The starting design is a nanobody against a lipoyl-binding domain-containing protein from Chloroflexota.

Target sequence: MRGKQYQITVEDEREKRLRAAAGGGVAEGGEFNLKAPMPGLVVAIPVSEGQEIKKGQVLIILESMKMQNELKSPKDGIAERIRVKAGESVEQKQALLSVK

Starting nanobody: QVQLVESGGGLVQAGGSLRLACIASGRTSSINSMAWFRQAPGKEREFVAAISWSDGSTYYGESVKGRFTISRDNAKNTVYLQMNRLKPEDTAVYFCAAGVGNALDVRRELYYAFWGQGTQVTVSS

Here is the predicted structure of the unmutated complex.
């Protein structure tokens, strides 16, 4: 029987690993480049090209191994160069979008 | 690219019925679920009903359970919402949504990638 505390703890650690795998720190010129942390299906992209982004905002929802993973921005910026669409399968390290 | 078009909205007296339709077009082979959401003026968008492609399971918001029925036309990538015993509180814009993944909680609008423009339902007292 699963408890609330166990589920919350598992989700927090998975979310941390996803953020680390998805893009690391800010790249050259202060730009963040989001990459798929694992192979999966793009379920949704709840941001638009040119949209103002806040730190912590969900950029892409990726389904992998029966789990929905919210890939979030580590910084404020502008979403751009969205290279994928909902319904598309992606490979690990595949570039998805940028936040300048 | 999936496009969703709702139809069947209108004005109806309390106690009446309406049937909404949502037709999906474009790359519809990727759809794994479809749902209805609604939004009354000044309120947050609220889950109404969903149907899963994988097993045909249906899901309902508590406020509509027993009165509304969601169904699917397998041949046409179309879902319907039969709305019976309508109340003034059912007045809203009804939106069709489509998802491509195996969402564990079909009530979360965040997991639906495609949305229609909405159809107005007005229930008069």
């Amino acid at each position: 029987m699963r408890g609330k505390q166990y589920q919350i703890t598992v989700e927090d650690e998975r979310e941390k690993r996803l953020r680390a795998a998805a893009g690391g720190g800010v790249a050259e010129g202060g730009e963040f480049n989001l990459k798929a942390p694992m192979p999966g299906l793009v379920v949704a992209i709840p941001v638009s090209e040119g949209q103002e982004i806040k730190k912590g905002q969900v950029l892409i929802i990726l389904e992998s191994m029966k789990m929905q993973n919210e890939l979030k921005s580590p910084k404020d910026g502008i979403a751009e160069r969205i290279r994928v669409k909902a319904g598309e399968s992606v490979e690990q390290k595949q570039a998805l979008l940028s936040v300048k | 690219q999936v496009q969703l078009v709702e139809s069947g909205g209108g004005l109806v007296q309390a106690g009446g019925s309406l049937r909404l339709a949502c037709i999906a077009s474009g790359r519809t082979s990727s759809i794994n679920s479809m749902a209805w959401f609604r939004q009354a003026p000044g309120k947050e968008r609220e889950f109404v009903a969903a149907i899963s492609w994988s097993d045909g399971s249906t899901y309902y918001g508590e406020s509509v359970k027993g009165r509304f029925t969601i169904s699917r036309d397998n041949a046409k990538n179309t879902v319907y919402l039969q709305m019976n015993r309508l109340k003034p509180e059912d007045t809203a814009v009804y939106f069709c949504a489509a998802g491509v993944g195996n969402a564990l909680d079909v009530r979360r609008e965040l997991y639906y990638a495609f949305w229609g423009q909405g159809t107005q339902v007005t229930v008069s007292s």

Residues are numbered sequentially along each chain, without an antibody numbering scheme. All structures and binding effects here are computed, so however believable, they are unmeasured.

The binder rests its CDR3 loop against the target's strands and neighbouring loops. Its Val100 packs on target Val43, Leu110 on target Pro46 and Ile61, and Phe114 on target Ala86. Binder Tyr111 lies against target Ile61 and Gln68 and hydrogen-bonds to target Glu70, which also forms a salt bridge with binder Arg108. The backbone of binder Asn102 hydrogen-bonds to target Glu63 and Gln68.

Every mutation below is in the binder's CDR3. Each variant is made from the running best, initially this design, and compared with it.

## Variant 1: positions 99 and 102

What do Gly99→Lys and Asn102→Leu do together?

Prediction: The pair is predicted to improve binding and becomes the running best. Gly99 has no stable contact, while lysine grazes target Gln68. Leu102 keeps the backbone hydrogen bonds and adds packing on target Glu63 and Lys66, whose side-chain carbons can suit a nonpolar neighbour. Binder Ala113 also settles on target Ala44. Neither mutation can be credited alone.

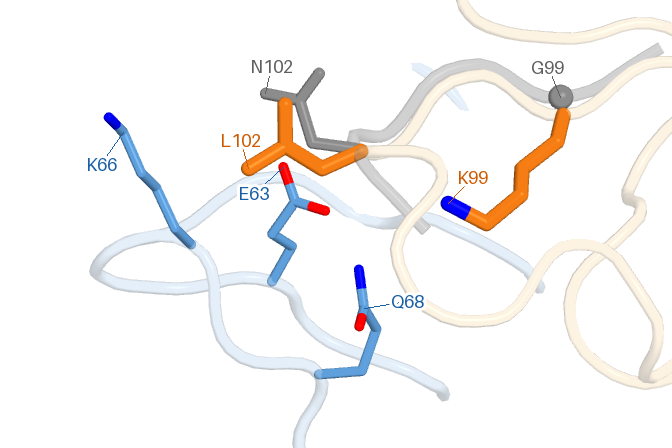
Gly99→Lys and Asn102→Leu (old side chains gray, new orange) with target Glu63, Lys66 and Gln68 (blue). Each close-up shows one of several predicted models, with close polar atoms joined by dashes; the discussion ignores those that don't recur across predictions.

## Variant 2: position 104

How does Leu104→Lys fare?

Prediction: This is a large predicted gain, and it is carried forward. Leucine only brushes target Lys66, whereas lysine hydrogen-bonds to its backbone, probably by offering a donor that leucine lacks. Binder Lys99 now packs on target Val43 and hydrogen-bonds to target Gln68, and binder Tyr111 gains packing on target Glu70.

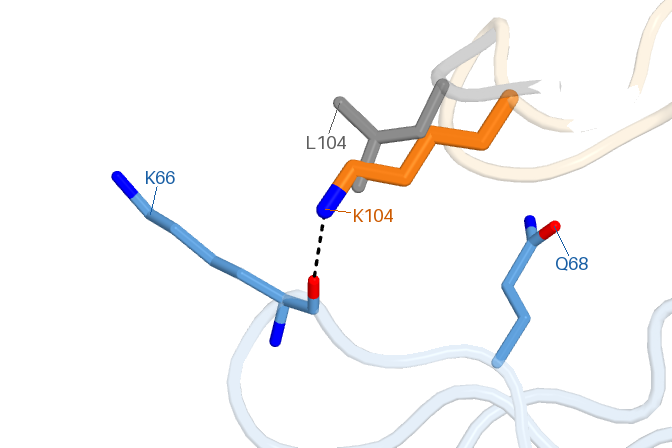
Leu104→Lys with target Lys66 and Gln68.

## Variant 3: position 99

What follows from Lys99→Thr?

Prediction: The variant is a much poorer predicted binder, so lysine stays. Threonine holds neither target Val43 nor Gln68, perhaps for lack of reach. Binder Lys104 also loses its hydrogen bond, and packing is lost between binder Leu110 and target Val58 and between binder Tyr111 and target Glu70.

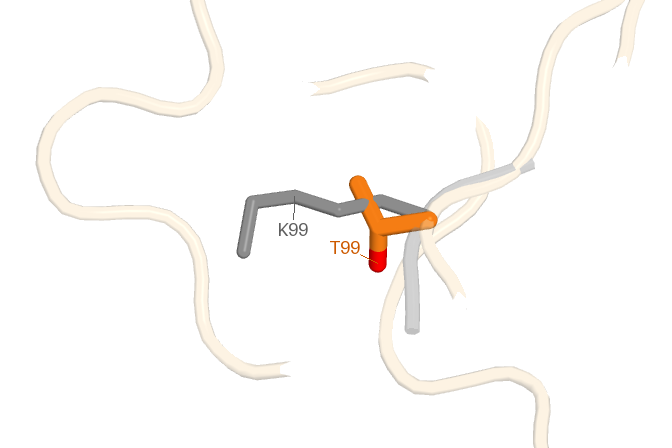
Lys99→Thr, with the old binder laid onto the new pose and no target residue near enough to draw.

## Variant 4: position 99

And Lys99→Ile?

Prediction: It underperforms badly in silico and is dropped. Isoleucine only skims target Val43, its side chain cannot hydrogen-bond to target Gln68, and the same neighbouring contacts vanish as with threonine. Lysine's long chain and polar tip seem to do a double job that shorter, branched residues cannot.

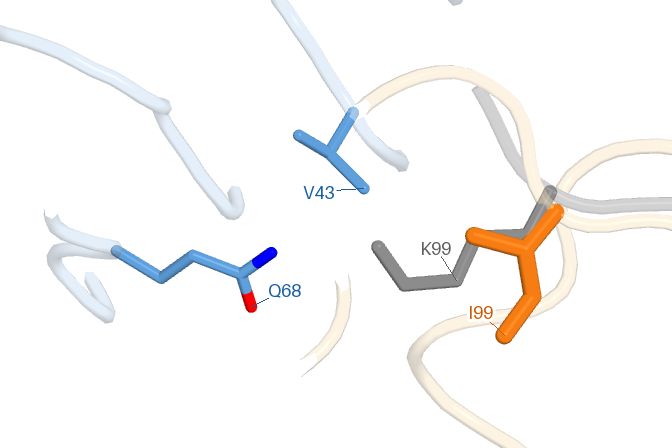
Lys99→Ile with target Val43 and Gln68.

## Variant 5: position 114

Does Phe114→Trp change anything?

Prediction: It is predicted to be harmless, with no clear benefit, and the running best stands. Either ring packs on target Ala86. Binder Val100 gains contact with target Leu41, while binder Lys99 and Ala113 lose their packing on target Val43 and Ala44, possibly an even trade.

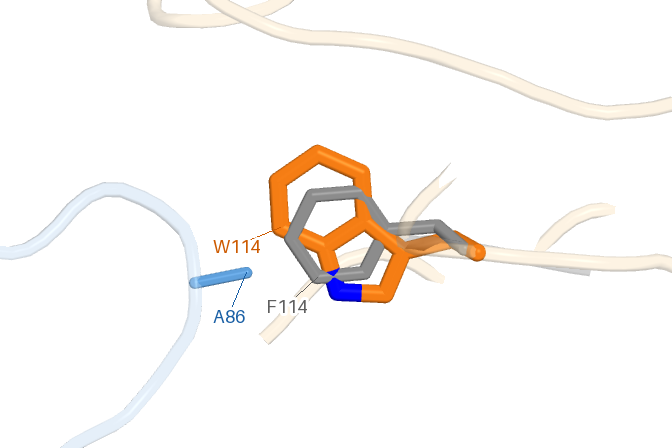
Phe114→Trp with target Ala86.

## Variant 6: positions 101 and 105

How do Gly101→Arg and Asp105→Ser perform together?

Prediction: They bring a large predicted loss and are discarded. Beforehand, Gly101 lies lightly against target Leu41, Glu63 and Gln68, and Asp105 grazes target Gln68. The variant cannot be placed reliably on the target. Arginine may be too bulky for the glycine's space, but the two effects cannot be separated.

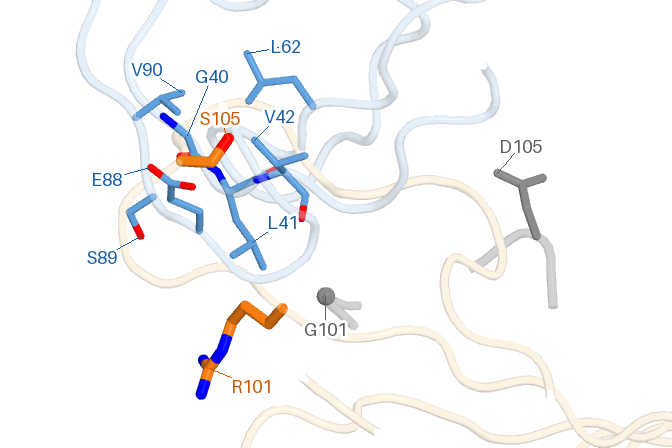
Gly101→Arg and Asp105→Ser laid onto the earlier design's pose, with target residues including Leu41, Val42 and Leu62.

## Variant 7: position 105

What does Asp105→Asn do?

Prediction: The mutation is predicted to be helpful and joins the running best. A glancing contact with target Gln68 becomes a hydrogen bond. Asparagine is about the size of aspartate, but its neutral amide can donate as well as accept, which plausibly suits glutamine better.

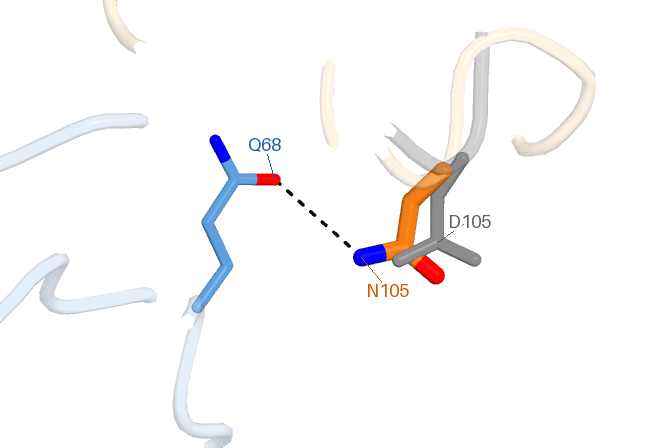
Asp105→Asn with target Gln68.

## Variant 8: position 108

What is the effect of Arg108→Lys?

Prediction: Predicted binding is about unchanged, and arginine is retained. The salt bridge to target Glu70 disappears, and lysine finds no lasting partner despite its positive charge. That bridge apparently contributes little.

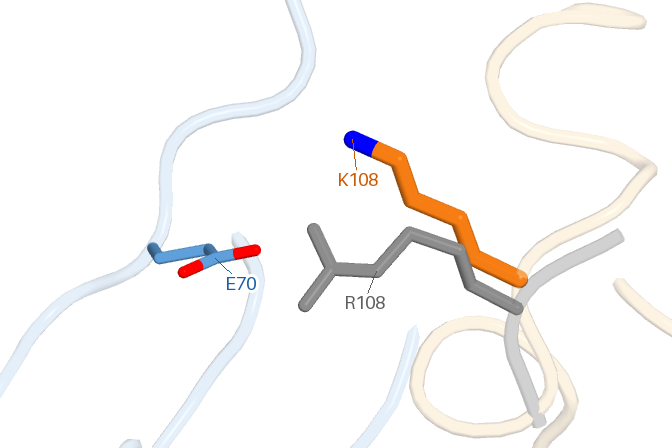
Arg108→Lys with target Glu70.

## Variant 9: position 111

How does Tyr111→Lys compare?

Prediction: It is predicted to impair binding severely, so tyrosine stays. Lysine still packs on target Ile61 and Gln68 and hydrogen-bonds to the latter, but gives up tyrosine's packing and hydrogen bond with target Glu70. Binder Lys99 also loses target Val43 and Gln68. A flexible chain seems a poor substitute for a flat ring.

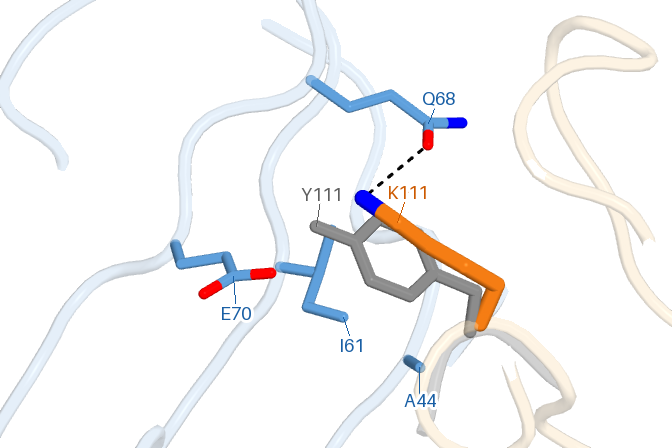
Tyr111→Lys with target Ala44, Ile61, Gln68 and Glu70.

## Variant 10: position 110

Does Leu110→Ile make a difference?

Prediction: The variant performs about equally in silico, and leucine is kept. Isoleucine preserves the packing on target Pro46 and Ile61 and also reaches target Val58. This hydrophobic patch appears to accept either shape.

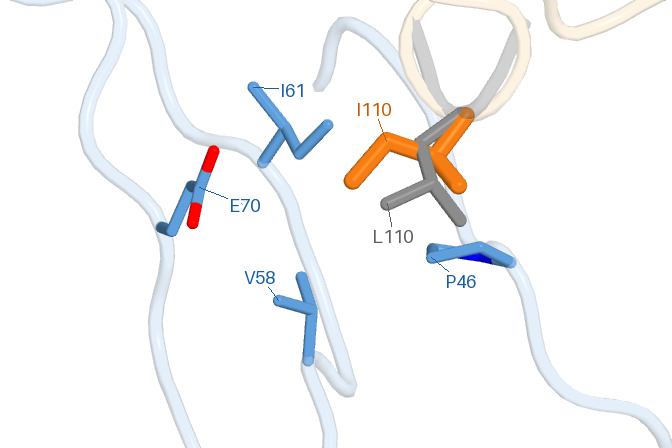
Leu110→Ile with target Pro46, Val58, Ile61 and Glu70.

## Variant 11: position 111

What comes of Tyr111→Arg?

Prediction: A large predicted loss leaves the running best in place. Tyrosine spans target Ile61, Gln68 and Glu70, whereas the arginine variant has no dependable pose. As with lysine, a positive charge that could pair with the glutamate seems insufficient.

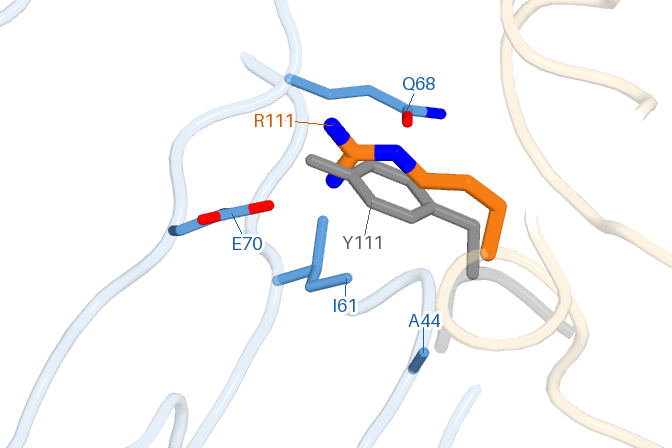
Tyr111→Arg with target Ala44, Ile61, Gln68 and Glu70.

## Variant 12: positions 111 and 114

What about Tyr111→Phe with Phe114→Leu?

Prediction: Together they are predicted to be very harmful, and neither is kept. No trustworthy pose emerges. Phe111 lacks the hydroxyl for bonding to target Glu70, while Leu114 replaces a ring that only brushes target Ala86 in the running best. The missing hydroxyl is a plausible cause, but it is not isolated here.

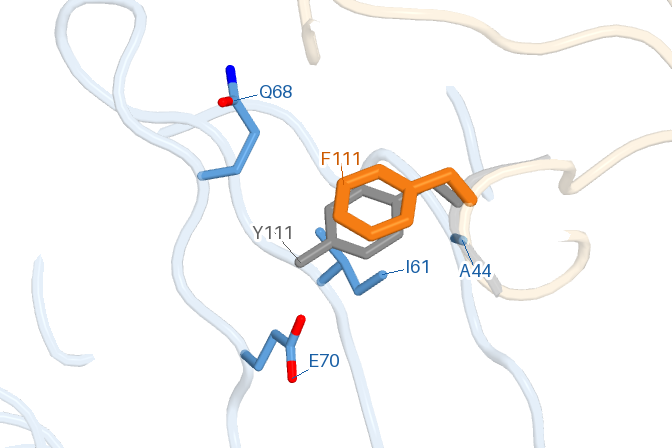
Tyr111→Phe with target Ala44, Ile61, Gln68 and Glu70.

## Variant 13: position 105

How does Asn105→Phe turn out?

Prediction: The result is a far poorer predicted binder, and asparagine remains. The ring packs on target Gln68 in place of the hydrogen bond. Binder Ala103 gains contacts with target Glu63 and Gln68, and binder Phe114 with target Ala86. However, binder Lys99 and Leu102 lose their bonds to target Gln68, and Lys99 leaves target Val43. The new contacts apparently cannot compensate.

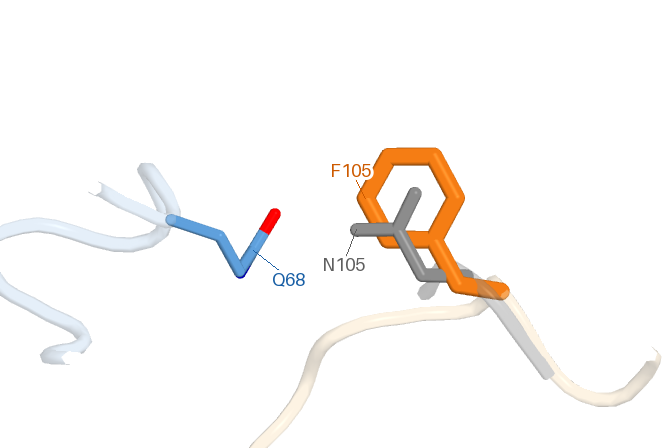
Asn105→Phe with target Gln68.

## Variant 14: position 100

What happens with Val100→Gln?

Prediction: Binding is predicted to be greatly impaired, so valine stays. Its packing on target Val43 gives way to faint contact with target Val43 and Ala86. Binder Lys99 loses both its contacts, and binder Leu102 its backbone bond to target Gln68. A compact nonpolar side chain may be needed to seat this stretch of the loop.

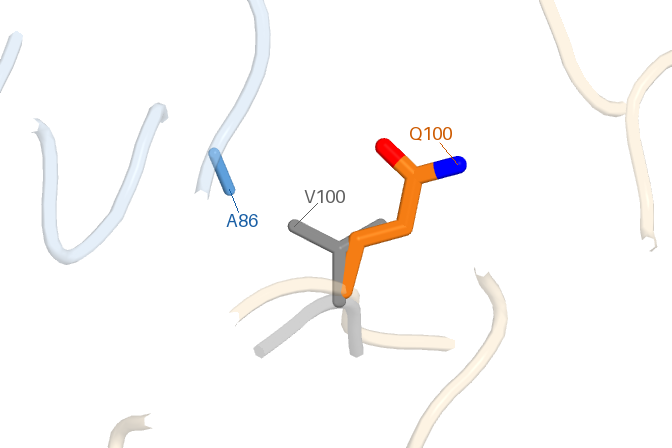
Val100→Gln with target Ala86, the old binder laid onto the new pose.

## Variant 15: position 105

What is the outcome of Asn105→Leu?

Prediction: It underperforms in silico and is set aside. Leucine makes no stable contact where asparagine bonds to target Gln68. Binder Lys99 and Leu102 lose their bonds to that glutamine too, and binder Lys104 its bond to target Lys66. Alongside aspartate and phenylalanine, this suggests that the neutral amide is what suits the position.

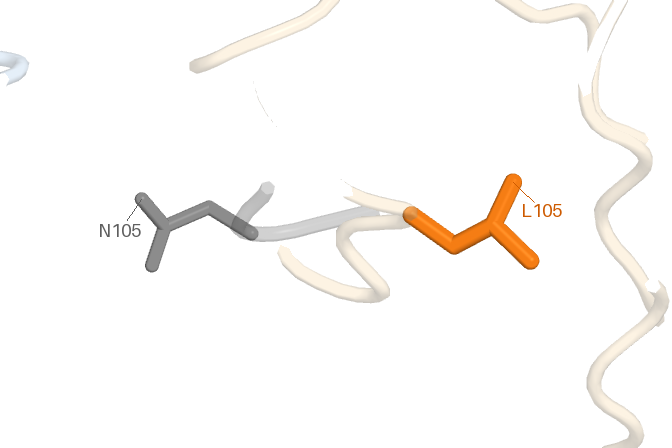
Asn105→Leu, with the old binder laid onto the new pose and no target residue within drawing range.

## Variant 16: position 111

Where does Tyr111→Leu lead?

Prediction: The predicted loss is large, and tyrosine is retained. Leucine packs on target Ile61 and Gln68 but misses Glu70. Binder Ala103 gains a backbone bond to target Glu63, while binder Leu102 stops packing there and Lys99 loses its contacts. The substitutions at this position together suggest a need for both ring and hydroxyl.

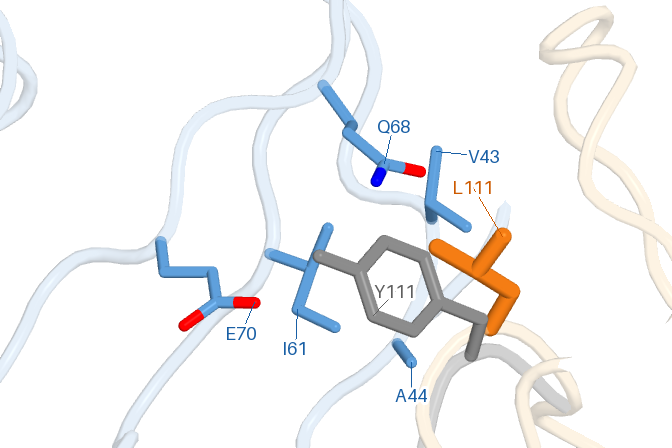
Tyr111→Leu with target Val43, Ala44, Ile61, Gln68 and Glu70.

## Variant 17: position 112

What does Tyr112→Leu bring?

Prediction: It is predicted to be very harmful and is not adopted. Tyrosine only grazes target Ala44, yet the leucine variant has no reliable pose. The contacts do not explain this, though the ring might support the loop's shape.

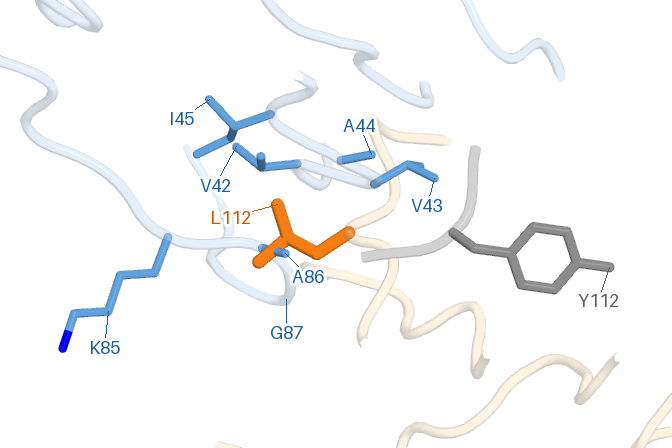
Tyr112→Leu laid onto the earlier design's pose, with target residues including Val43, Ala44 and Ala86.

## The final design

The overall best is variant 7, carrying Gly99→Lys, Asn102→Leu, Leu104→Lys and Asp105→Asn. It is a far better predicted binder than the start, with a confidently modelled interface that also includes a hydrogen bond from framework Gln1 to the backbone of target Ala86.

Final nanobody: QVQLVESGGGLVQAGGSLRLACIASGRTSSINSMAWFRQAPGKEREFVAAISWSDGSTYYGESVKGRFTISRDNAKNTVYLQMNRLKPEDTAVYFCAAKVGLAKNVRRELYYAFWGQGTQVTVSS

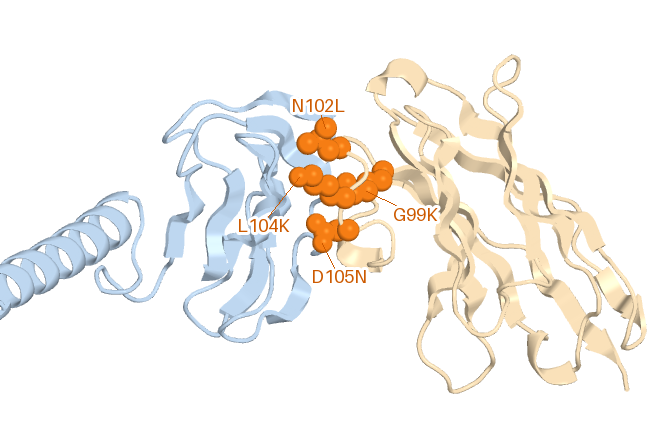
The final complex, with the target pale blue, the binder pale orange and side chains that differ from the start as orange spheres.

## What this target wants

The predictions favor hydrogen bonds around target Gln68, flanked by nonpolar packing. On the binder, that means a long, polar-tipped lysine at 99, a neutral amide at 105 and a backbone at 102 that bonds to target Glu63 and Gln68. They also favor lysine at 104 for the backbone of target Lys66, valine at 100 for target Val43, and tyrosine at 111 across target Ile61, Gln68 and Glu70. Leucine at 102 adds packing, though its benefit is not isolated.

There is predicted latitude for lysine at 108, isoleucine at 110 and tryptophan at 114. The predictions argue against short branched residues at 99, glutamine at 100, hydrophobic residues at 105, replacing Tyr111, leucine at 112, and combining Arg101 with Ser105.